Client: The target is ribosomal protein uL24 from Haloquadratum walsbyi: MSKQPRKQRTRTETAPLHERQRAVRATLSDELREEYGQRNVRVNAGDTVEVLRGDDAGHEAEVVTVDLTETVIHVEDVTIEKADGEEVPRPLDSSNLRVTELNLEDSKREARLEEGDEQ

The starting nanobody is: EVQLLESGGGLVQPGGSLRLSCAASGFPFSLHSMSWVRQAPGKGPEWVSGISATGFRKYYADSVKGRFTISRDNSKNTLYLQMNSLRAEDTAVYYCAKNRRGSTDFGDYDYRGQGTLVTVSS

Computed backbone of the complex, before any changes:
């Protein structure tokens, strides 16, 4: 309901100096949405995600890396074998993922989620 | 090219401790969940413990909970199993196992090492 984007006027006339829209966000499962009152979350390493689309659809796996530069996520046990035999992570777009379990080792993250500040 | 080399086994008395290590190479260790599997003489393999790729989630068979601790050091490509309060029934060859690509179930592995023998006897 609150609707005061304080900075909107100054941002319009210059390319955003960045605020990096680098946080990579994904949808929460229905259970987590009910628990925390939020639709999505910044994804952290150690979260569990379900792959919703693509060759690995249906797999549920732990997030290994969130690559903020390329805006991709790598999950455990989801890899590609290159022509030279090298195994590399399959990059996944967060729009194709759903978070099913959160890594709450960081108590500050947990506090922000319980207060609804992660949106 | 996947290579898993277990070490640290030996003879120990009941109640004693051992720490197993597994040196991994030939694959991107930090992208894969890992397990320890053991096989007692004349018996089938038994999943013992598993750990997620980041090390955040750790899992244990009921028979070892509270006594064994799994860990990993991704900077050294090494998996560990700290075994405390050892019992005669823990006697087995212990194998480091790489879980199958795309699997979410521990114990579904596609590679294991040659193993290291743990003997618990008075």
């Amino acid at each position: 309901m609150s609707k005061q984007p304080r900075k909107q006027r100054t941002r319009t006339e210059t390319a955003p100096l960045h605020e990096r829209q680098r946080a990579v966000r994904a949808t929460l499962s229905d259970e987590l949405r009910e628990e925390y009152g939020q639709r999505n979350v910044r994804v952290n390493a150690g979260d569990t995600v379900e792959v919703l689309r693509g060759d690995d659809a249906g797999h549920e796996a732990e997030v290994v890396t969130v690559d903020l530069t390329e805006t991709v996520i790598h999950v455990e046990d989801v890899t590609i074998e290159k022509a030279d035999g090298e195994e590399v992570p399959r990059p996944l777009d967060s729009s194709n993922l759903r978070v099913t379990e959160l890594n709450l080792e960081d108590s500050k993250r947990e506090a922000r989620l319980e207060e609804g500040d992660e949106q | 090219e996947v290579q898993l080399l277990e070490s640290g086994g030996g003879l120990v008395q009941p109640g004693g401790s051992l720490r197993l290590s597994c040196a991994a190479s030939g694959f991107p260790f930090s992208l894969h969940s890992m397990s320890w599997v053991r096989q007692a003489p004349g018996k089938g393999p038994e999943w013992v413990s598993g750990i997620s790729a980041t090390g955040f989630r750790k899992y244990y068979a009921d028979s070892v909970k509270g006594r064994f601790t799994i860990s990993r050091d991704n900077s050294k490509n090494t998996l560990y199993l700290q075994m405390n309060s050892l019992r005669a029934e823990d006697t087995a060859v212990y194998y480091c196992a790489k879980n199958r690509r795309g699997s979410t179930d521990f114990g579904d592995y596609d590679y294991r090492g040659q193993g290291t023998l743990v003997t618990v006897s008075s």

Where do they meet?

Consultant: The site is a stretch of target strands and loops where acidic Glu62, Glu76, Asp77, Glu87 and Glu101 accompany nonpolar Val64 and Pro89. The nanobody's CDR1 lies by Asp77 and Glu87, CDR2 surrounds Glu62, and CDR3 reaches Thr79. Numbering is sequential along each chain and follows no antibody scheme. All structures and binding effects here are inferred by computation, not measured.

Client: What does L31F in CDR1 do?

Consultant: This mutant is a better predicted binder and becomes the current lead. Leu31 rests against the target's Thr79 and Pro89, whereas Phe31 spans Val64, Thr65, His74 and Pro89. The backbone hydrogen bond with Asp77 survives. The broader ring probably covers this partly nonpolar patch more fully.

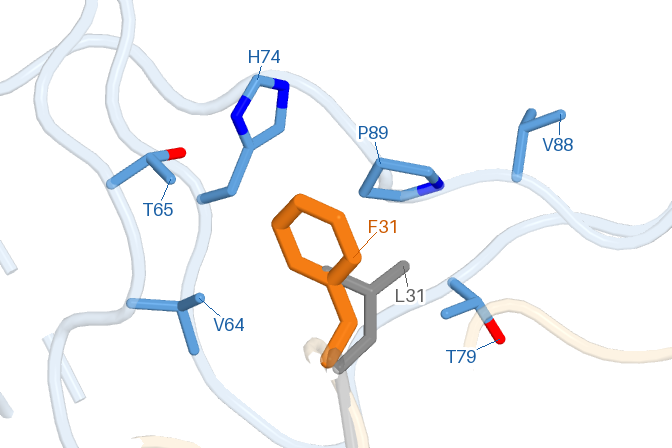
L31F near target Val64, Thr65, His74 and Pro89, with the old side chain gray, the new one orange and target residues blue. Only one of the repeated predictions is pictured each time, with dashes for its possible hydrogen bonds; only those that persist from model to model count as bonds in the text.

Client: And S30R/F31L, in the same loop?

Consultant: Predicted binding is weaker, so the lead keeps Ser30 and Phe31. Ser30 only grazes target Val64, while Arg30 hydrogen-bonds to Thr65. Leu31, however, gives up the ring's packing against Thr65 and His74. Undoing the earlier gain could explain the decline, leaving arginine's own effect unknown.

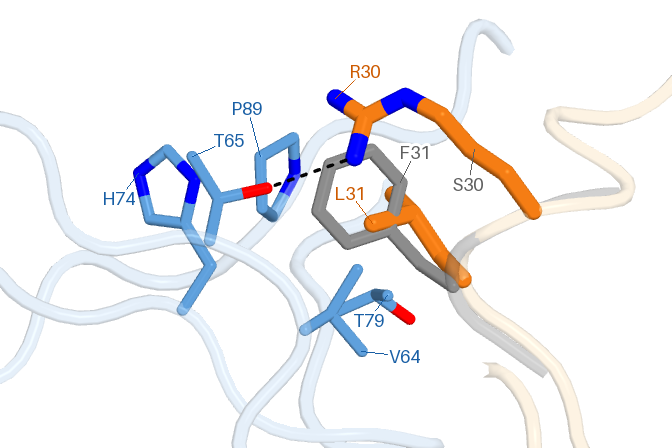
S30R/F31L with target Val64, Thr65, His74 and Pro89.

Client: How about T54Y in CDR2?

Consultant: Expected affinity is about the same, and Thr54 stays. Threonine hydrogen-bonds to target Glu62 through both side chain and backbone. Tyrosine keeps only the backbone bond but adds packing against Ala45 and Gly46. The nanobody also shifts, with its Ser33 losing bonds to target Asp77 as CDR3 gains them. These changes may cancel out.

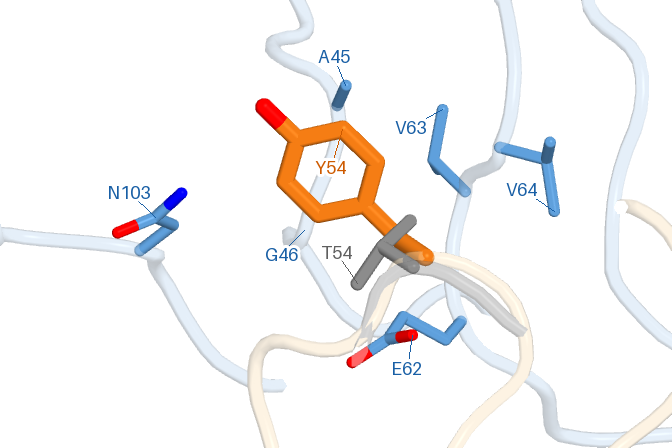
T54Y with target Ala45, Gly46 and Glu62.

Client: What happens with F56I/D108M?

Consultant: Predicted binding is essentially unchanged, so neither is adopted. In CDR2, Phe56 lies against the target's Gly46, Asn103 and Glu105, which isoleucine merely brushes. Position 108 in CDR3 has no lasting target contact with either residue. Elsewhere, binder Arg101 gains contact with target His59, perhaps offsetting the lost packing.

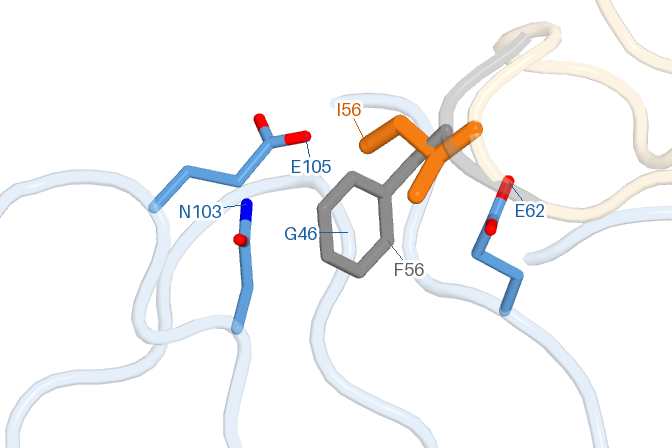
F56I with target Gly46, Glu62, Asn103 and Glu105.

Client: And G55H/N99A?

Consultant: The pair is expected to reduce affinity and is dropped. Gly55 in CDR2 skims target Glu62, while histidine finds no steady partner. Position 99 in CDR3 hardly reaches Asp77 before or after. The binder shifts, and its Ala53 and Phe56 lose packing with target Glu76 and Asn103 respectively, although Arg101 gains contacts. Neither substitution can be blamed alone.

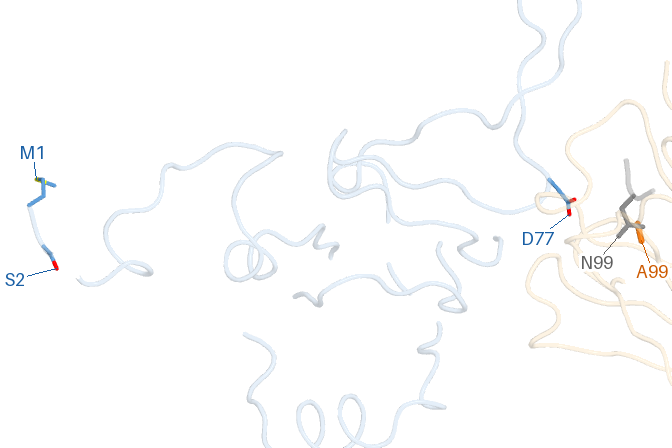
N99A with target Met1, Ser2 and Asp77.

Client: What about T54N/G107V?

Consultant: It is a slightly poorer predicted binder, and the current lead stands. Asn54 trades threonine's hold on target Glu62 for hydrogen bonds to the backbone of Val63 and Val64, plus packing against Val64. Position 107 in CDR3 makes no steady contact either way. A hydroxyl paired with a carboxylate may be the better arrangement, but Val107 could also contribute.

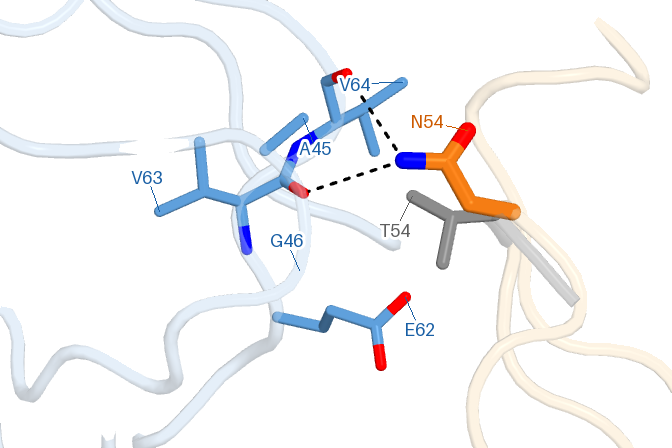
T54N with target Glu62, Val63 and Val64.

Client: How does P28L in CDR1 fare?

Consultant: It is predicted to stabilize the complex and joins Phe31 in the lead. Proline simply leans against target Glu87. Leucine extends that packing to Val88 and Pro89 and makes a backbone hydrogen bond to Glu87. It offers a longer nonpolar side chain and the amide hydrogen that proline lacks, and both plausibly help. Binder Phe31 also exchanges target Thr65 for Val75 and Thr79.

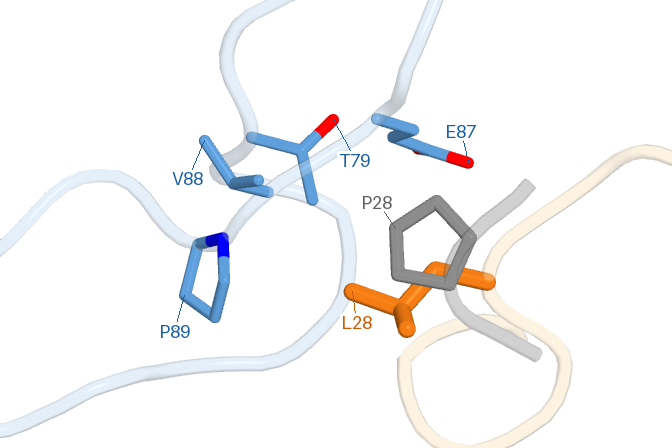
P28L with target Glu87, Val88 and Pro89.

Client: What does S30L/G102Y do?

Consultant: Predicted binding is stronger, and both substitutions enter the current lead. In CDR1, Leu30 settles against target Val64, which serine scarcely reaches. In CDR3, Gly102 only skirts His59 and Asp77, whereas Tyr102 packs against both, hydrogen-bonds to Asp56 and bonds to Asp77 through its backbone. A ring with a polar tip seems suited to this polar surface, though this mutant cannot divide the credit.

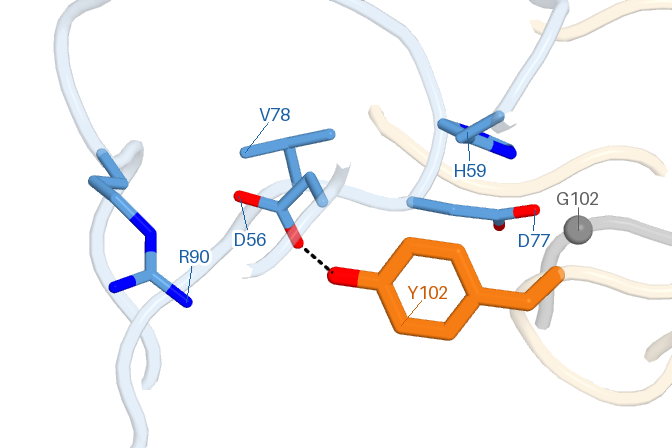
G102Y with target Asp56, His59 and Asp77.

Client: And R57V in CDR2?

Consultant: It is expected to reduce affinity slightly, so Arg57 remains. Arginine forms salt bridges with the target's Glu62 and Glu101 and hydrogen-bonds to Thr48 and the Gly46 backbone. Valine retains only a glancing contact with Glu62. The penalty is small for such a loss, perhaps because charged groups pay for their bonds by shedding water.

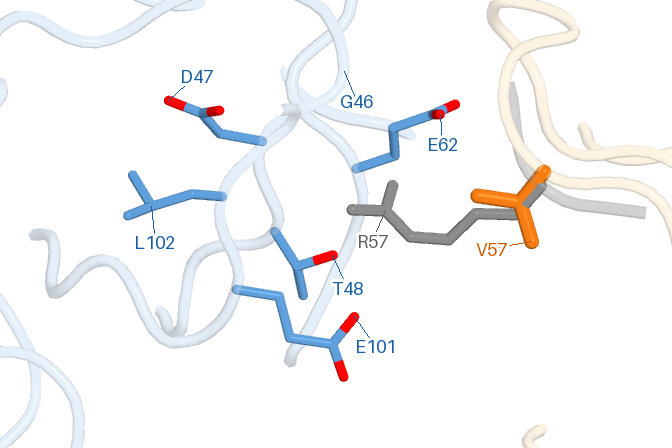
R57V with target Gly46, Thr48, Glu62 and Glu101.

Client: What about Y102S in CDR3?

Consultant: This is a far poorer predicted binder, and Tyr102 is kept. Serine preserves the backbone bond to target Asp77 but loses the Asp56 hydrogen bond and the packing against His59 and Asp77. Over in CDR1, Leu28 and Phe31 lose contacts too. With Leu30 still present, this points to a major role for the tyrosine side chain.

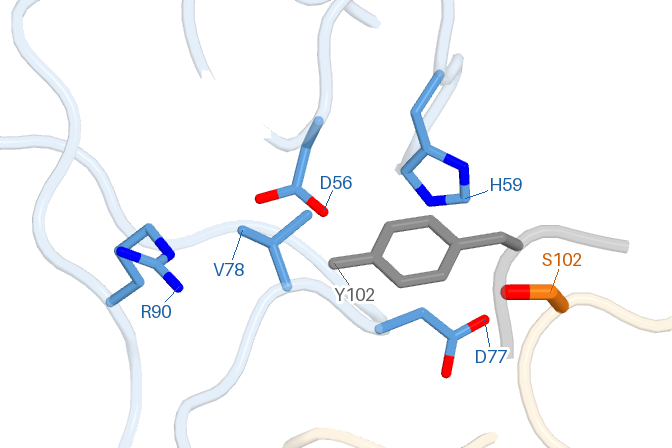
Y102S with target Asp56, His59 and Asp77.

Client: And R101D, next door?

Consultant: The modelled affinity hardly moves, and the lead retains Arg101. Arginine hydrogen-bonds to the target backbone at Asp77 and Thr79. Aspartate loses those bonds and, while still touching Asp77, brings like charges together. Binder Ala53 and Tyr102 gain hydrogen bonds, but the contacts do not clearly explain this tolerance.

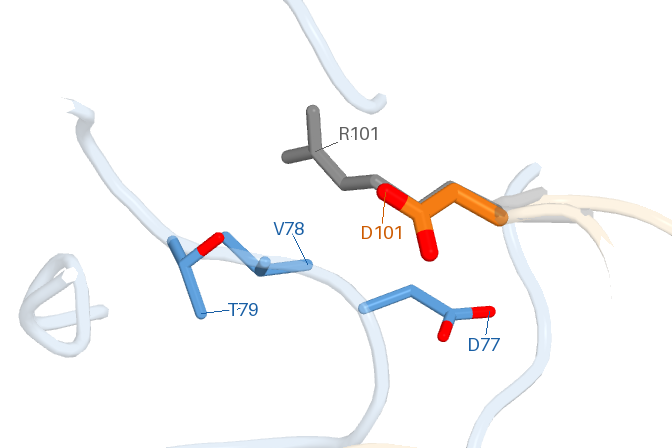
R101D with target Asp77, Val78 and Thr79.

Client: How does Y102V compare with the current lead?

Consultant: It is predicted to destabilize the complex and is set aside. Valine keeps the backbone bond to target Asp77 and touches Glu76, but no longer engages Asp56 or His59. Binder Leu28 and Phe31 again lose some packing. A small nonpolar group apparently cannot replace tyrosine's reach and hydroxyl.

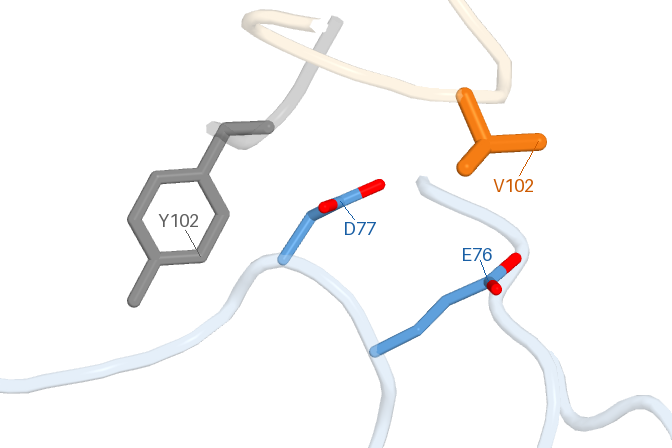
Y102V with target Glu76 and Asp77, the old binder laid onto the new pose.

Client: What about G55K in CDR2?

Consultant: Predicted binding is weaker, so Gly55 stays. Glycine lightly touches target Glu62, while lysine finds no stable partner despite the acidic site. Binder Thr54 loses its backbone bond to Glu62, and His32 and Ser33 lose bonds to target Asp77 and Glu76. Glycine may allow a loop shape that larger residues disturb, which would also fit the His55 mutant.

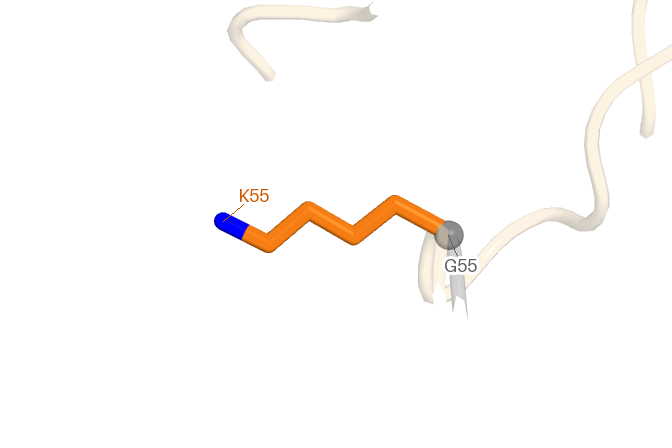
G55K, with no target residue close enough to be drawn.

Client: And A53N, also in CDR2?

Consultant: It is expected to reduce affinity greatly and is not kept. Both alanine and asparagine sit against target Glu76. Binder His32 and Thr54 lose packing with Glu87 and Glu62 respectively, while other contacts appear. These modest changes do not account for so large a drop, though a bigger polar group may fit poorly here.

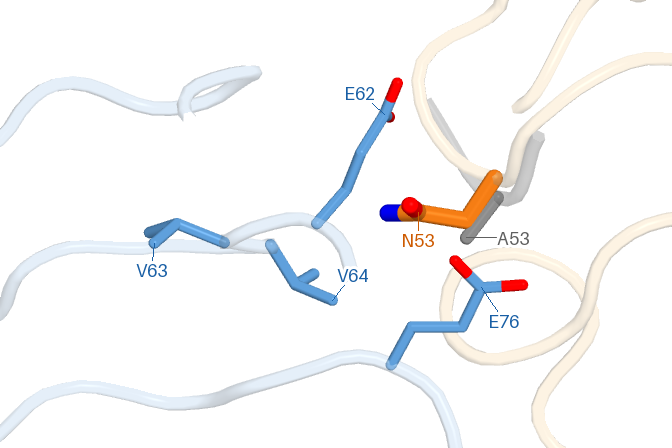
A53N with target Glu62, Val64 and Glu76.

Client: Which design comes out best?

Consultant: The P28L/S30L/L31F/G102Y mutant is a far better predicted binder than the starting nanobody, and its interface is modelled with confidence. Its sequence is: EVQLLESGGGLVQPGGSLRLSCAASGFLFLFHSMSWVRQAPGKGPEWVSGISATGFRKYYADSVKGRFTISRDNSKNTLYLQMNSLRAEDTAVYYCAKNRRYSTDFGDYDYRGQGTLVTVSS

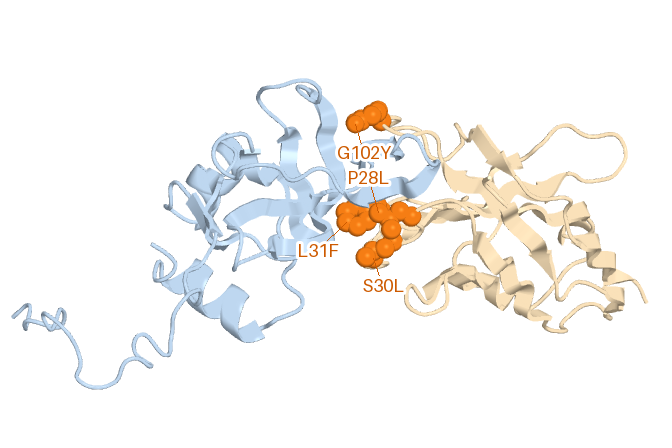
The whole final complex, with the target pale blue, the binder pale orange and side chains that differ from the start as orange spheres.

Client: So what does this target want from a binder?

Consultant: The predictions favor substantial nonpolar side chains in CDR1: Leu28 against target Glu87, Val88 and Pro89, and Phe31 across Val64, His74 and Pro89. Leu30 adds packing, although its separate value is untested. In CDR3 they favor Tyr102, whose ring and hydroxyl can engage target His59, Asp77 and Asp56.

Polar contacts complete the interface. Binder His32 bonds to target Asp77 and Glu87, while Ser52, Thr54 and Arg57 gather around Glu62. Tyrosine is tolerated at 54, and arginine holds only a slight edge over valine at 57. Binder positions 56 and 101 accept the replacements tried.

The predictions also favor keeping Ala53 and Gly55 small. They argue against asparagine at 53, serine or valine at 102, and lysine at 55, where a positive charge finds no partner even on this acidic site.